Substitutions in a minibinder against thymidine kinase

A phenylalanine on one helix of thymidine kinase marks the site studied here, where a 68-residue minibinder meets the enzyme. All structures are computed, and every effect on binding is inferred from them rather than measured.

Target sequence: MFLENTVNHKEQFGWIEVICGSMFSGKTEELIRRLKRAQFAKQKVEIFKPSVDIRYNEDMVVSHDANEIRSTPVPAAANIPILADGCDVVGIDEAQFFDDEIVRVCNDLANKGIRVIVAGLDMDFKGNPFGPMPNLMATAEYVTKVHAICTRTGNLAQFSYRKAASDALVLLGETENYEPLSRAAYYKAMRSEKSQSTNTNKMEQLDFNSEDSNA

Starting binder: METLKELVEKNFMRFLYMIDMYFNGNLKEFLKDLREGLFPGAYSPFKGYSDEELLEAYQQEKEKLEAQ

Backbone model:
Amino acid sequence: MFLENTVNHKEQFGWIEVICGSMFSGKTEELIRRLKRAQFAKQKVEIFKPSVDIRYNEDMVVSHDANEIRSTPVPAAANIPILADGCDVVGIDEAQFFDDEIVRVCNDLANKGIRVIVAGLDMDFKGNPFGPMPNLMATAEYVTKVHAICTRTGNLAQFSYRKAASDALVLLGETENYEPLSRAAYYKAMRSEKSQSTNTNKMEQLDFNSEDSNA
Amino acid sequence: METLKELVEKNFMRFLYMIDMYFNGNLKEFLKDLREGLFPGAYSPFKGYSDEELLEAYQQEKEKLEAQ
Repeated sequence: MFLENTVNHKEQFGWIEVICGSMFSGKTEELIRRLKRAQFAKQKVEIFKPSVDIRYNEDMVVSHDANEIRSTPVPAAANIPILADGCDVVGIDEAQFFDDEIVRVCNDLANKGIRVIVAGLDMDFKGNPFGPMPNLMATAEYVTKVHAICTRTGNLAQFSYRKAASDALVLLGETENYEPLSRAAYYKAMRSEKSQSTNTNKMEQLDFNSEDSNA
Repeated sequence: METLKELVEKNFMRFLYMIDMYFNGNLKEFLKDLREGLFPGAYSPFKGYSDEELLEAYQQEKEKLEAQ
């Protein structure tokens, strides 16, 4: 449902949209797609992301043609309102890496009439809530969960599985540390890791398979 | 106000992902940058700690994760 009454800014608040999902689910692509549509509609748009040293130098100042949107790395959520002055639409990528102030910042922007679109990982690789994402999802008017394709089964993936590090993988420099997995593949992979970790196991792990009631 | 242990514990997953995604697993380089400006805000709560202190706190959390 679209809440906006099209032309009266005095009676309109903004809102928050959250795009969440696992690694490789296309969250950033969906964020950019929405922001490009806003630019096409002549709205002023900015994208923010948390600062990271290595990647910051590669992306900060690259301008492309009209088909791309530059992202602005910021060291803290509190920097966003200052830099978002005059924007109609604000994108926030990699939101799981921001401090908890990002939730307040998004609400403040929305209360000033700004459309806020947030992309981030909802779960870490252990399957637990990731940083500020649960609170962003709770306060947002719209939440879209996007999915990758499980690399092992071809089904929809909602888990980010962290691969065991190895010297060979690190030396090649091409390794994805994470793999998108379906629920079944994820828990199968997690069980295999527990079975291989024998030096601390004093008793046999009980059978996880018996807990599946869907069959 | 927060201890180093508490700061690292609360942020551990974020740090692990950032090291994996942006630092090619280079923990030492990440910890240096963490003191200098990766943590949100103009002030880094990690600035007053040595590399050895940060490394030790990080490794303690990593060991807890691996024991799970």

That phenylalanine is the target's Phe97, and the binder's first helix lies across it and Phe125. Each round modifies the baseline, the best design so far. Substituted residues always belong to the binder, and the partners they contact belong to the target.

Round 1. Four substitutions are combined: leucine 16 to tyrosine, aspartate 20 to tryptophan, glycine 41 to phenylalanine and leucine 65 to aspartate. Leu16 packs on Phe125 and Arg162, Asp20 pairs with Arg162, Gly41 hydrogen-bonds to the Pro75 backbone, and Leu65 rests on Phe125 and Lys126. Predicted binding is weaker. No reliable pose emerges; losing the salt bridge may contribute, but the causes cannot be separated.

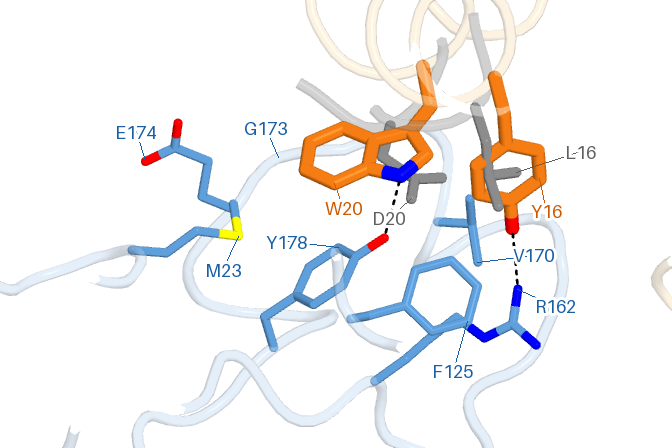
Aspartate 20 to tryptophan and leucine 16 to tyrosine near Phe125, Arg162 and Tyr178, with old side chains gray, new ones orange and target residues blue. These views use one predicted model apiece and draw its polar contacts as dashes; a bond that most other predictions lack is treated as absent in the text.

Round 2. The substitution is aspartate 33 to glutamate, in the second helix, where Asp33 lies against the like-charged Asp53. Predicted affinity increases, and this becomes the baseline. Glu33 forms a salt bridge with Arg55. Its extra methylene probably lets the carboxylate escape repulsion and reach an opposite charge.

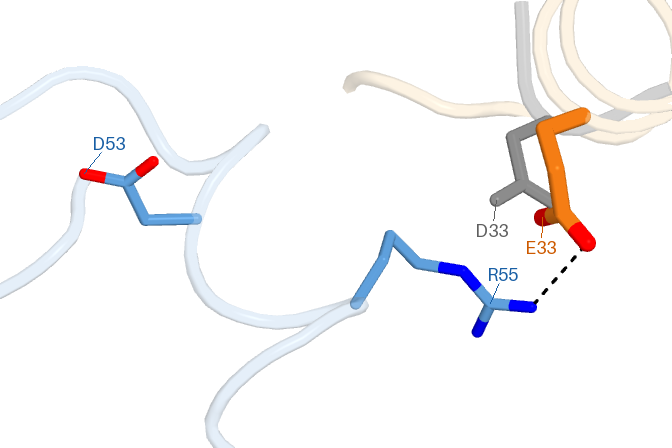
Aspartate 33 to glutamate, with target Asp53 and Arg55.

Round 3. The substitutions are leucine 16 to tryptophan, glutamate 29 to aspartate, phenylalanine 39 to alanine and proline 40 to alanine. Leu16 contacts Phe125 and Arg162, Glu29 has no regular partner, and in the loop Phe39 grazes Pro75 while Pro40 packs against it. Modelled affinity is greatly diminished. Trp16 keeps the same partners, but the pose shifts and binder Tyr17 loses its hydrogen bond to the Phe125 backbone. Added bulk in the helix or reduced bulk in the loop could be responsible.

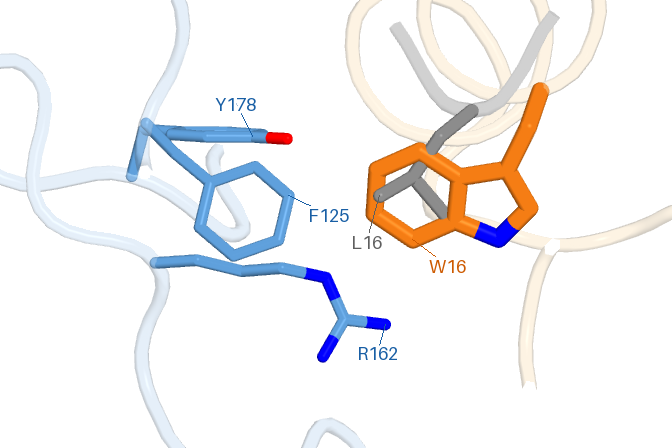
Leucine 16 to tryptophan, with target Phe125, Arg162 and Tyr178.

Round 4. Glutamate 29 to lysine, away from the interface, accompanies proline 40 to leucine, which sits on Pro75. Binding is predicted to be stronger, and both are carried forward. Lys29 finds no partner, whereas Leu40 packs on Asp99 and makes a backbone hydrogen bond with Pro75. Leucine supplies the amide hydrogen that proline lacks, a plausible but unisolated explanation.

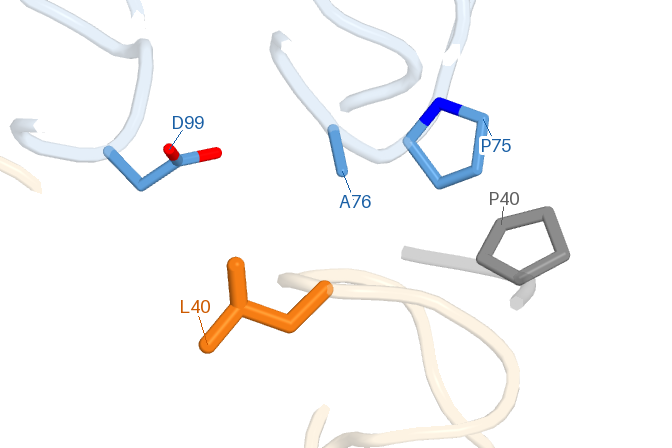
Proline 40 to leucine near target Pro75 and Asp99, with the old binder overlaid on the new pose.

Round 5. This variant carries asparagine 24 to glutamate, glycine 37 to leucine, phenylalanine 39 to leucine and glutamine 68 to tyrosine. All four original residues are peripheral, brushing Glu174, Pro75, Phe97 and Lys126, respectively, among others. Computed affinity falls below the baseline. No new side chain makes a firm contact, and binder Leu40 loses its backbone bond, suggesting a disturbed loop.

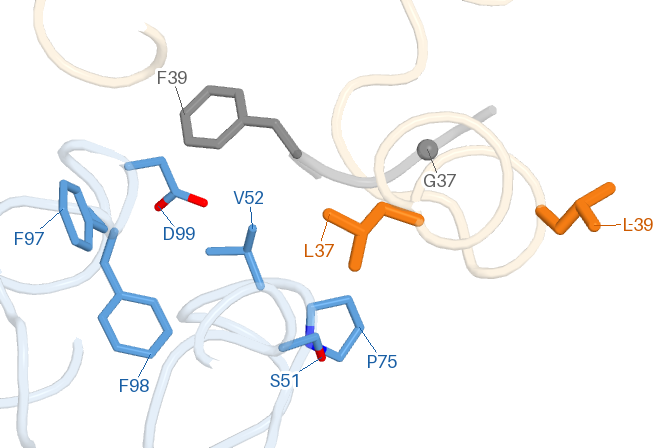
Glycine 37 to leucine and phenylalanine 39 to leucine, with target Ser51, Pro75 and Asp99.

Round 6. Aspartate 20 to tyrosine is paired with glutamine 68 to tryptophan. Asp20 bridges to Arg162 and hydrogen-bonds to Asn177 and Tyr178, while the terminal Gln68 skims Lys126. Predicted affinity is diminished. Tyr20 packs on Met23 and Tyr178, and Trp68 on Lys126 and Met190. This packing apparently cannot offset the lost polar network and the loss of binder Leu40's backbone bond.

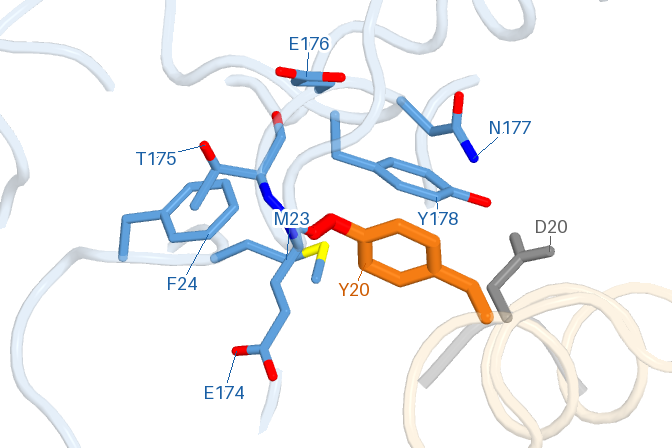
Aspartate 20 to tyrosine, with target Met23, Asn177 and Tyr178.

Round 7. The sole substitution is leucine 40 to methionine; Leu40 bonds to the Pro75 backbone and packs on Asp99. Modelled binding is weaker. Met40 only grazes Pro75. Both residues offer the same backbone, so leucine's shape probably helps position the loop.

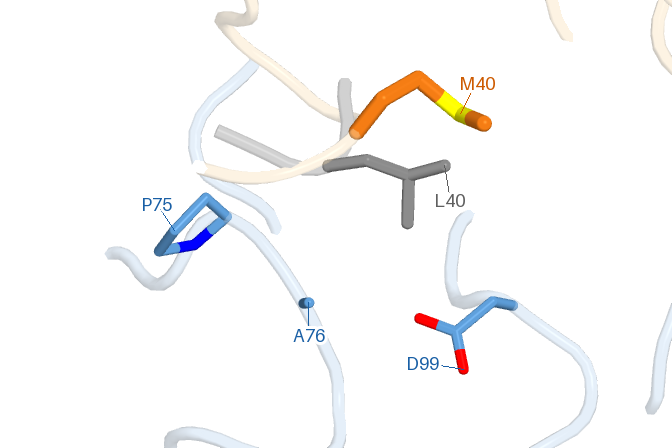
Leucine 40 to methionine, with target Pro75, Ala76 and Asp99.

Round 8. The substitutions are tyrosine 17 to glutamate, phenylalanine 23 to lysine, glutamate 33 to tyrosine and leucine 65 to tryptophan. Tyr17 sits among Met23, Phe97, Leu121, Phe125, Phe130 and Tyr178. Phe23 brushes Val52, Glu33 has no persistent partner in this baseline, and Leu65 contacts Phe125 and Lys126. Predicted affinity decreases sharply. The pose becomes uncertain, and a charge in the largely hydrophobic pocket is the leading suspect.

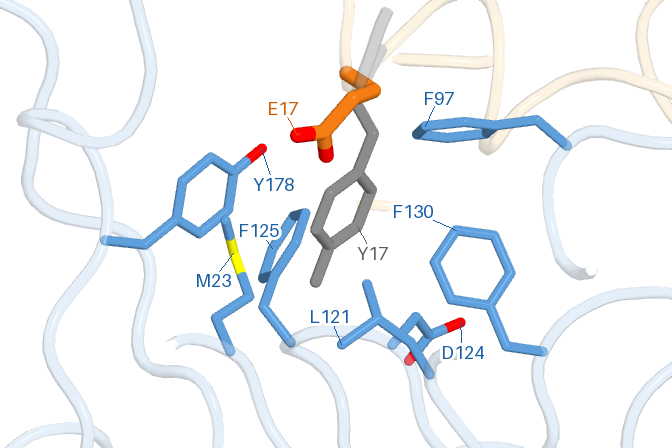
Tyrosine 17 to glutamate among target Phe97, Phe125 and Tyr178, with the variant overlaid on the earlier pose.

Round 9. Methionine 13 to leucine joins leucine 40 to methionine. Met13 lies on Asp124, Phe125, Lys126 and Phe130, and Leu40 meets Pro75 and Asp99. Computed affinity is severely diminished, with no dependable pose. Met40 alone was less damaging, which implicates Leu13; a branched chain may fit poorly where flexible methionine lay.

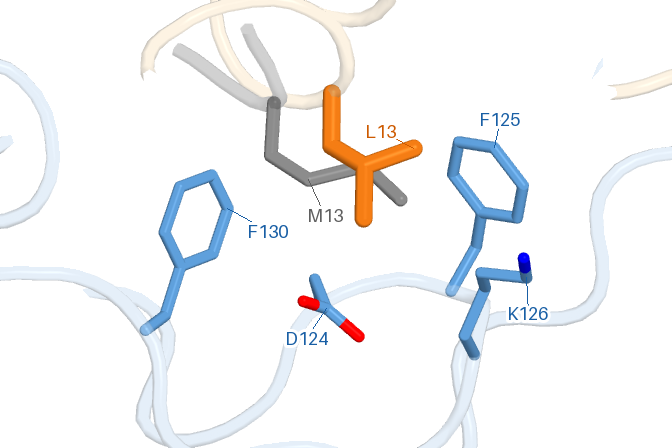
Methionine 13 to leucine, with target Asp124, Phe125 and Phe130.

Round 10. Tyrosine 17 to tryptophan, in the aromatic pocket, is combined with leucine 40 to valine, beside Pro75 and Asp99. Predicted binding is much weaker. Trp17 fills the pocket and reaches Ser160, but makes no hydrogen bond to the Phe125 backbone. Binder Met13 leaves Phe130, and Val40 scarcely reaches Pro75. Both regions deteriorate, so either substitution may contribute.

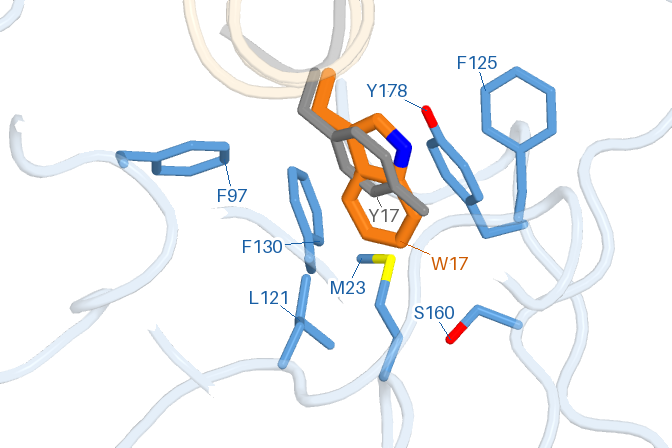
Tyrosine 17 to tryptophan, with target Phe97, Phe125, Phe130 and Ser160.

Round 11. The variant has methionine 13 to phenylalanine, arginine 14 to tyrosine, glutamate 33 to glutamine and phenylalanine 39 to tyrosine. Met13 covers Phe125 and Phe130, Arg14 packs on Gln96 and Phe97, and the other two contribute little contact. Modelled affinity drops far below the baseline. No credible pose remains, possibly because two rigid rings crowd the helix face.

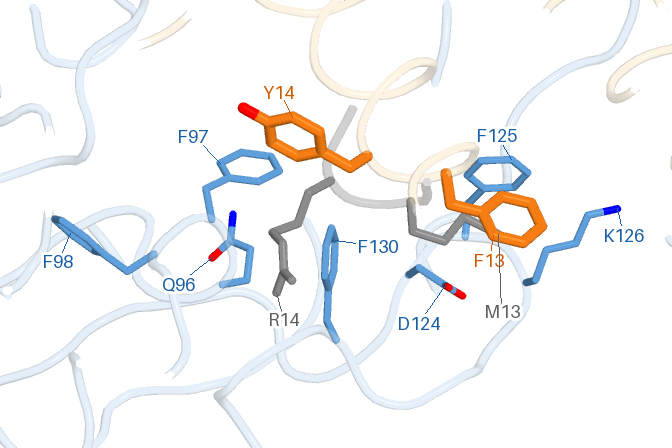
Methionine 13 to phenylalanine and arginine 14 to tyrosine, with target Gln96, Phe97 and Phe125.

Round 12. The substitutions are phenylalanine 23 to methionine, glutamate 33 to histidine, leucine 40 to lysine and glutamine 68 to tyrosine. Of the original residues, only Leu40 is firmly engaged, at Pro75 and Asp99. Expected affinity is greatly diminished, and the complex cannot be placed reliably. Removing Leu40 probably contributes, but the contacts do not explain so large a loss.

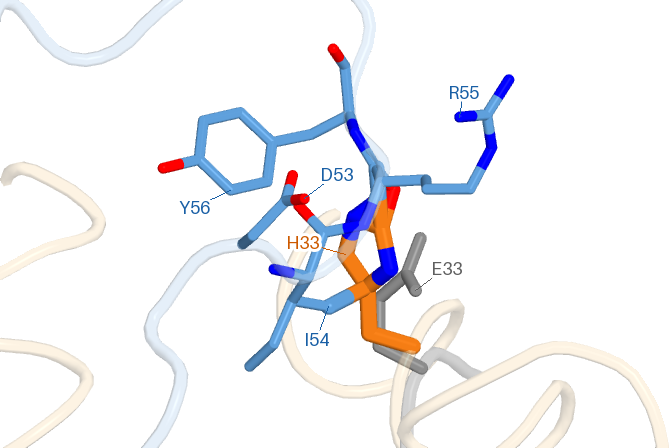
Glutamate 33 to histidine, with target Asp53, Arg55 and Tyr56.

Round 13. Leucine 16 to phenylalanine, against Phe125 and Arg162, accompanies glutamate 33 to leucine, which lacks a regular partner. Predicted binding is weaker. Phe16 keeps both partners, and binder Arg14 gains a bond to the Phe97 backbone. However, the binder loses packing on Asn177 and Met23 and its backbone bond at Leu40. The larger ring may nudge the helix out of position.

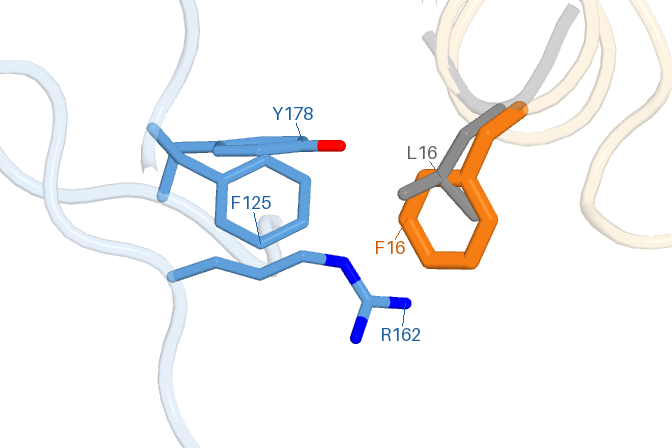
Leucine 16 to phenylalanine, with target Phe125, Arg162 and Tyr178.

Round 14. Tyrosine 17 to asparagine is tested alone, replacing the ring that packs in the aromatic pocket and bonds to the Phe125 backbone. Computed affinity decreases steeply, and no trustworthy pose is found. Asparagine is probably too short and polar to fill the pocket, marking Tyr17 as an anchor.

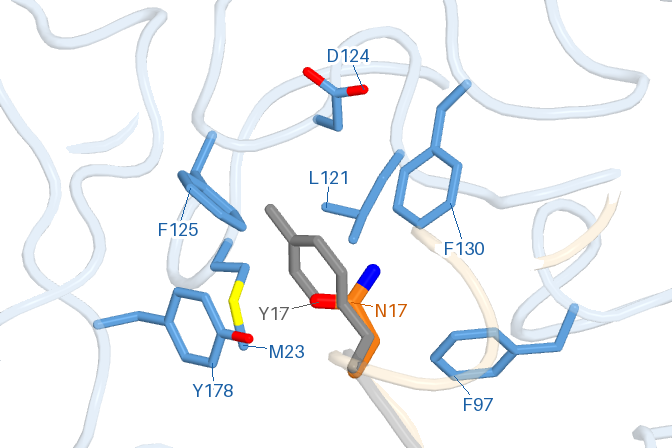
Tyrosine 17 to asparagine among target Phe97, Phe125 and Tyr178, with the variant overlaid on the earlier pose.

Round 15. Aspartate 20 to tryptophan is paired with leucine 65 to aspartate. Asp20 engages Arg162, Asn177 and Tyr178, and Leu65 packs on Phe125 and Lys126. Predicted affinity is greatly diminished, and the pose is unresolved. As in rounds 1 and 6, an aromatic residue replaces the carboxylate, which suggests that its polar bonds matter.

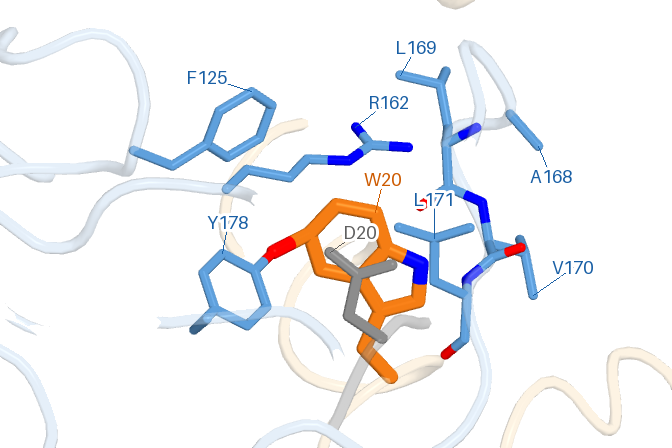
Aspartate 20 to tryptophan, with target Phe125, Arg162 and Tyr178.

Round 16. The substitutions are methionine 18 to isoleucine, lysine 29 to glutamate, glutamine 59 to glutamate and leucine 65 to aspartate. Met18 packs on Val52 and Phe97, Leu65 on Phe125 and Lys126, and the others have no lasting contact. Modelled binding is stronger, and all four enter the baseline. Ile18 retains its partners, while Asp65 forms a salt bridge and a backbone hydrogen bond with Lys126. That pairing may explain the gain, although it is not isolated. It also points to Trp20 as the likelier liability in round 15.

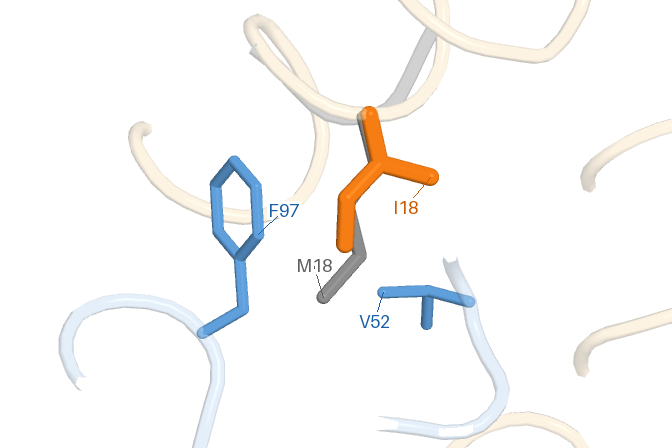
Methionine 18 to isoleucine, with target Val52 and Phe97.

Round 17. Leucine 40 to glutamate alters the residue that bonds to Pro75 and packs on Asp99. Predicted affinity decreases. Glu40 packs on Pro75 without the hydrogen bond, binder Phe39 leaves Asp99, and binder Arg14 loses a salt bridge with Asp100. Repulsion from these target aspartates may add to the loss of leucine's fit.

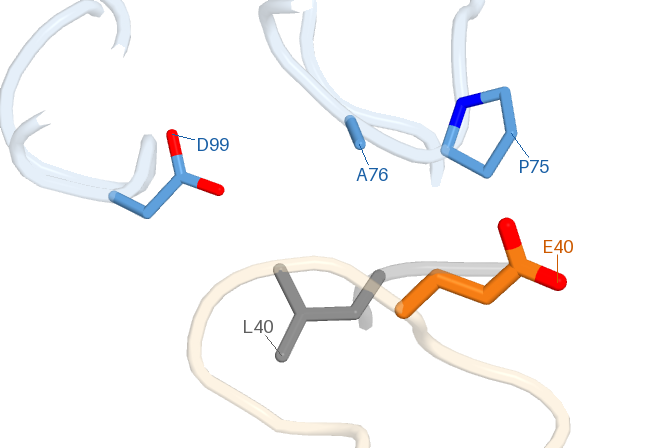
Leucine 40 to glutamate, with target Pro75, Ala76 and Asp99.

The best design is that of round 16, with a confidently modelled interface and predicted binding far stronger than at the start. It carries Ile18, Glu33, Leu40, Glu59 and Asp65, with position 29 restored to glutamate.

Final binder: METLKELVEKNFMRFLYIIDMYFNGNLKEFLKELREGLFLGAYSPFKGYSDEELLEAYEQEKEKDEAQ

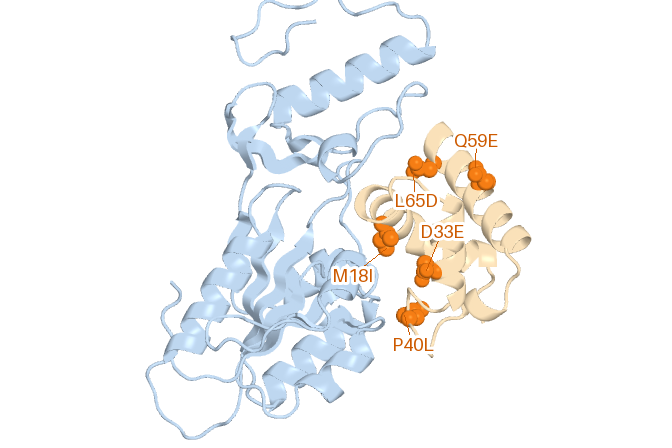
The final complex, with the target pale blue, the binder pale orange and side chains that differ from the start as orange spheres.

The predictions favor a first helix anchored by Tyr17, which fills the target's aromatic pocket and bonds to the Phe125 backbone. Around it they favor flexible Met13 on Phe125 and Phe130, modestly sized Leu16, and hydrophobic Ile18, Met21 and Tyr22 on Phe97. Charged binder residues complete the interface: Asp20 with Arg162, Arg14 with Asp100 and Asp65 with Lys126. Leucine is preferred at loop position 40, and glutamate over aspartate at 33, although its salt bridge does not persist. The models disfavor replacing Tyr17 or Leu40 and, on evidence from combined substitutions, replacing Met13 or placing aromatic rings at positions 16 and 20.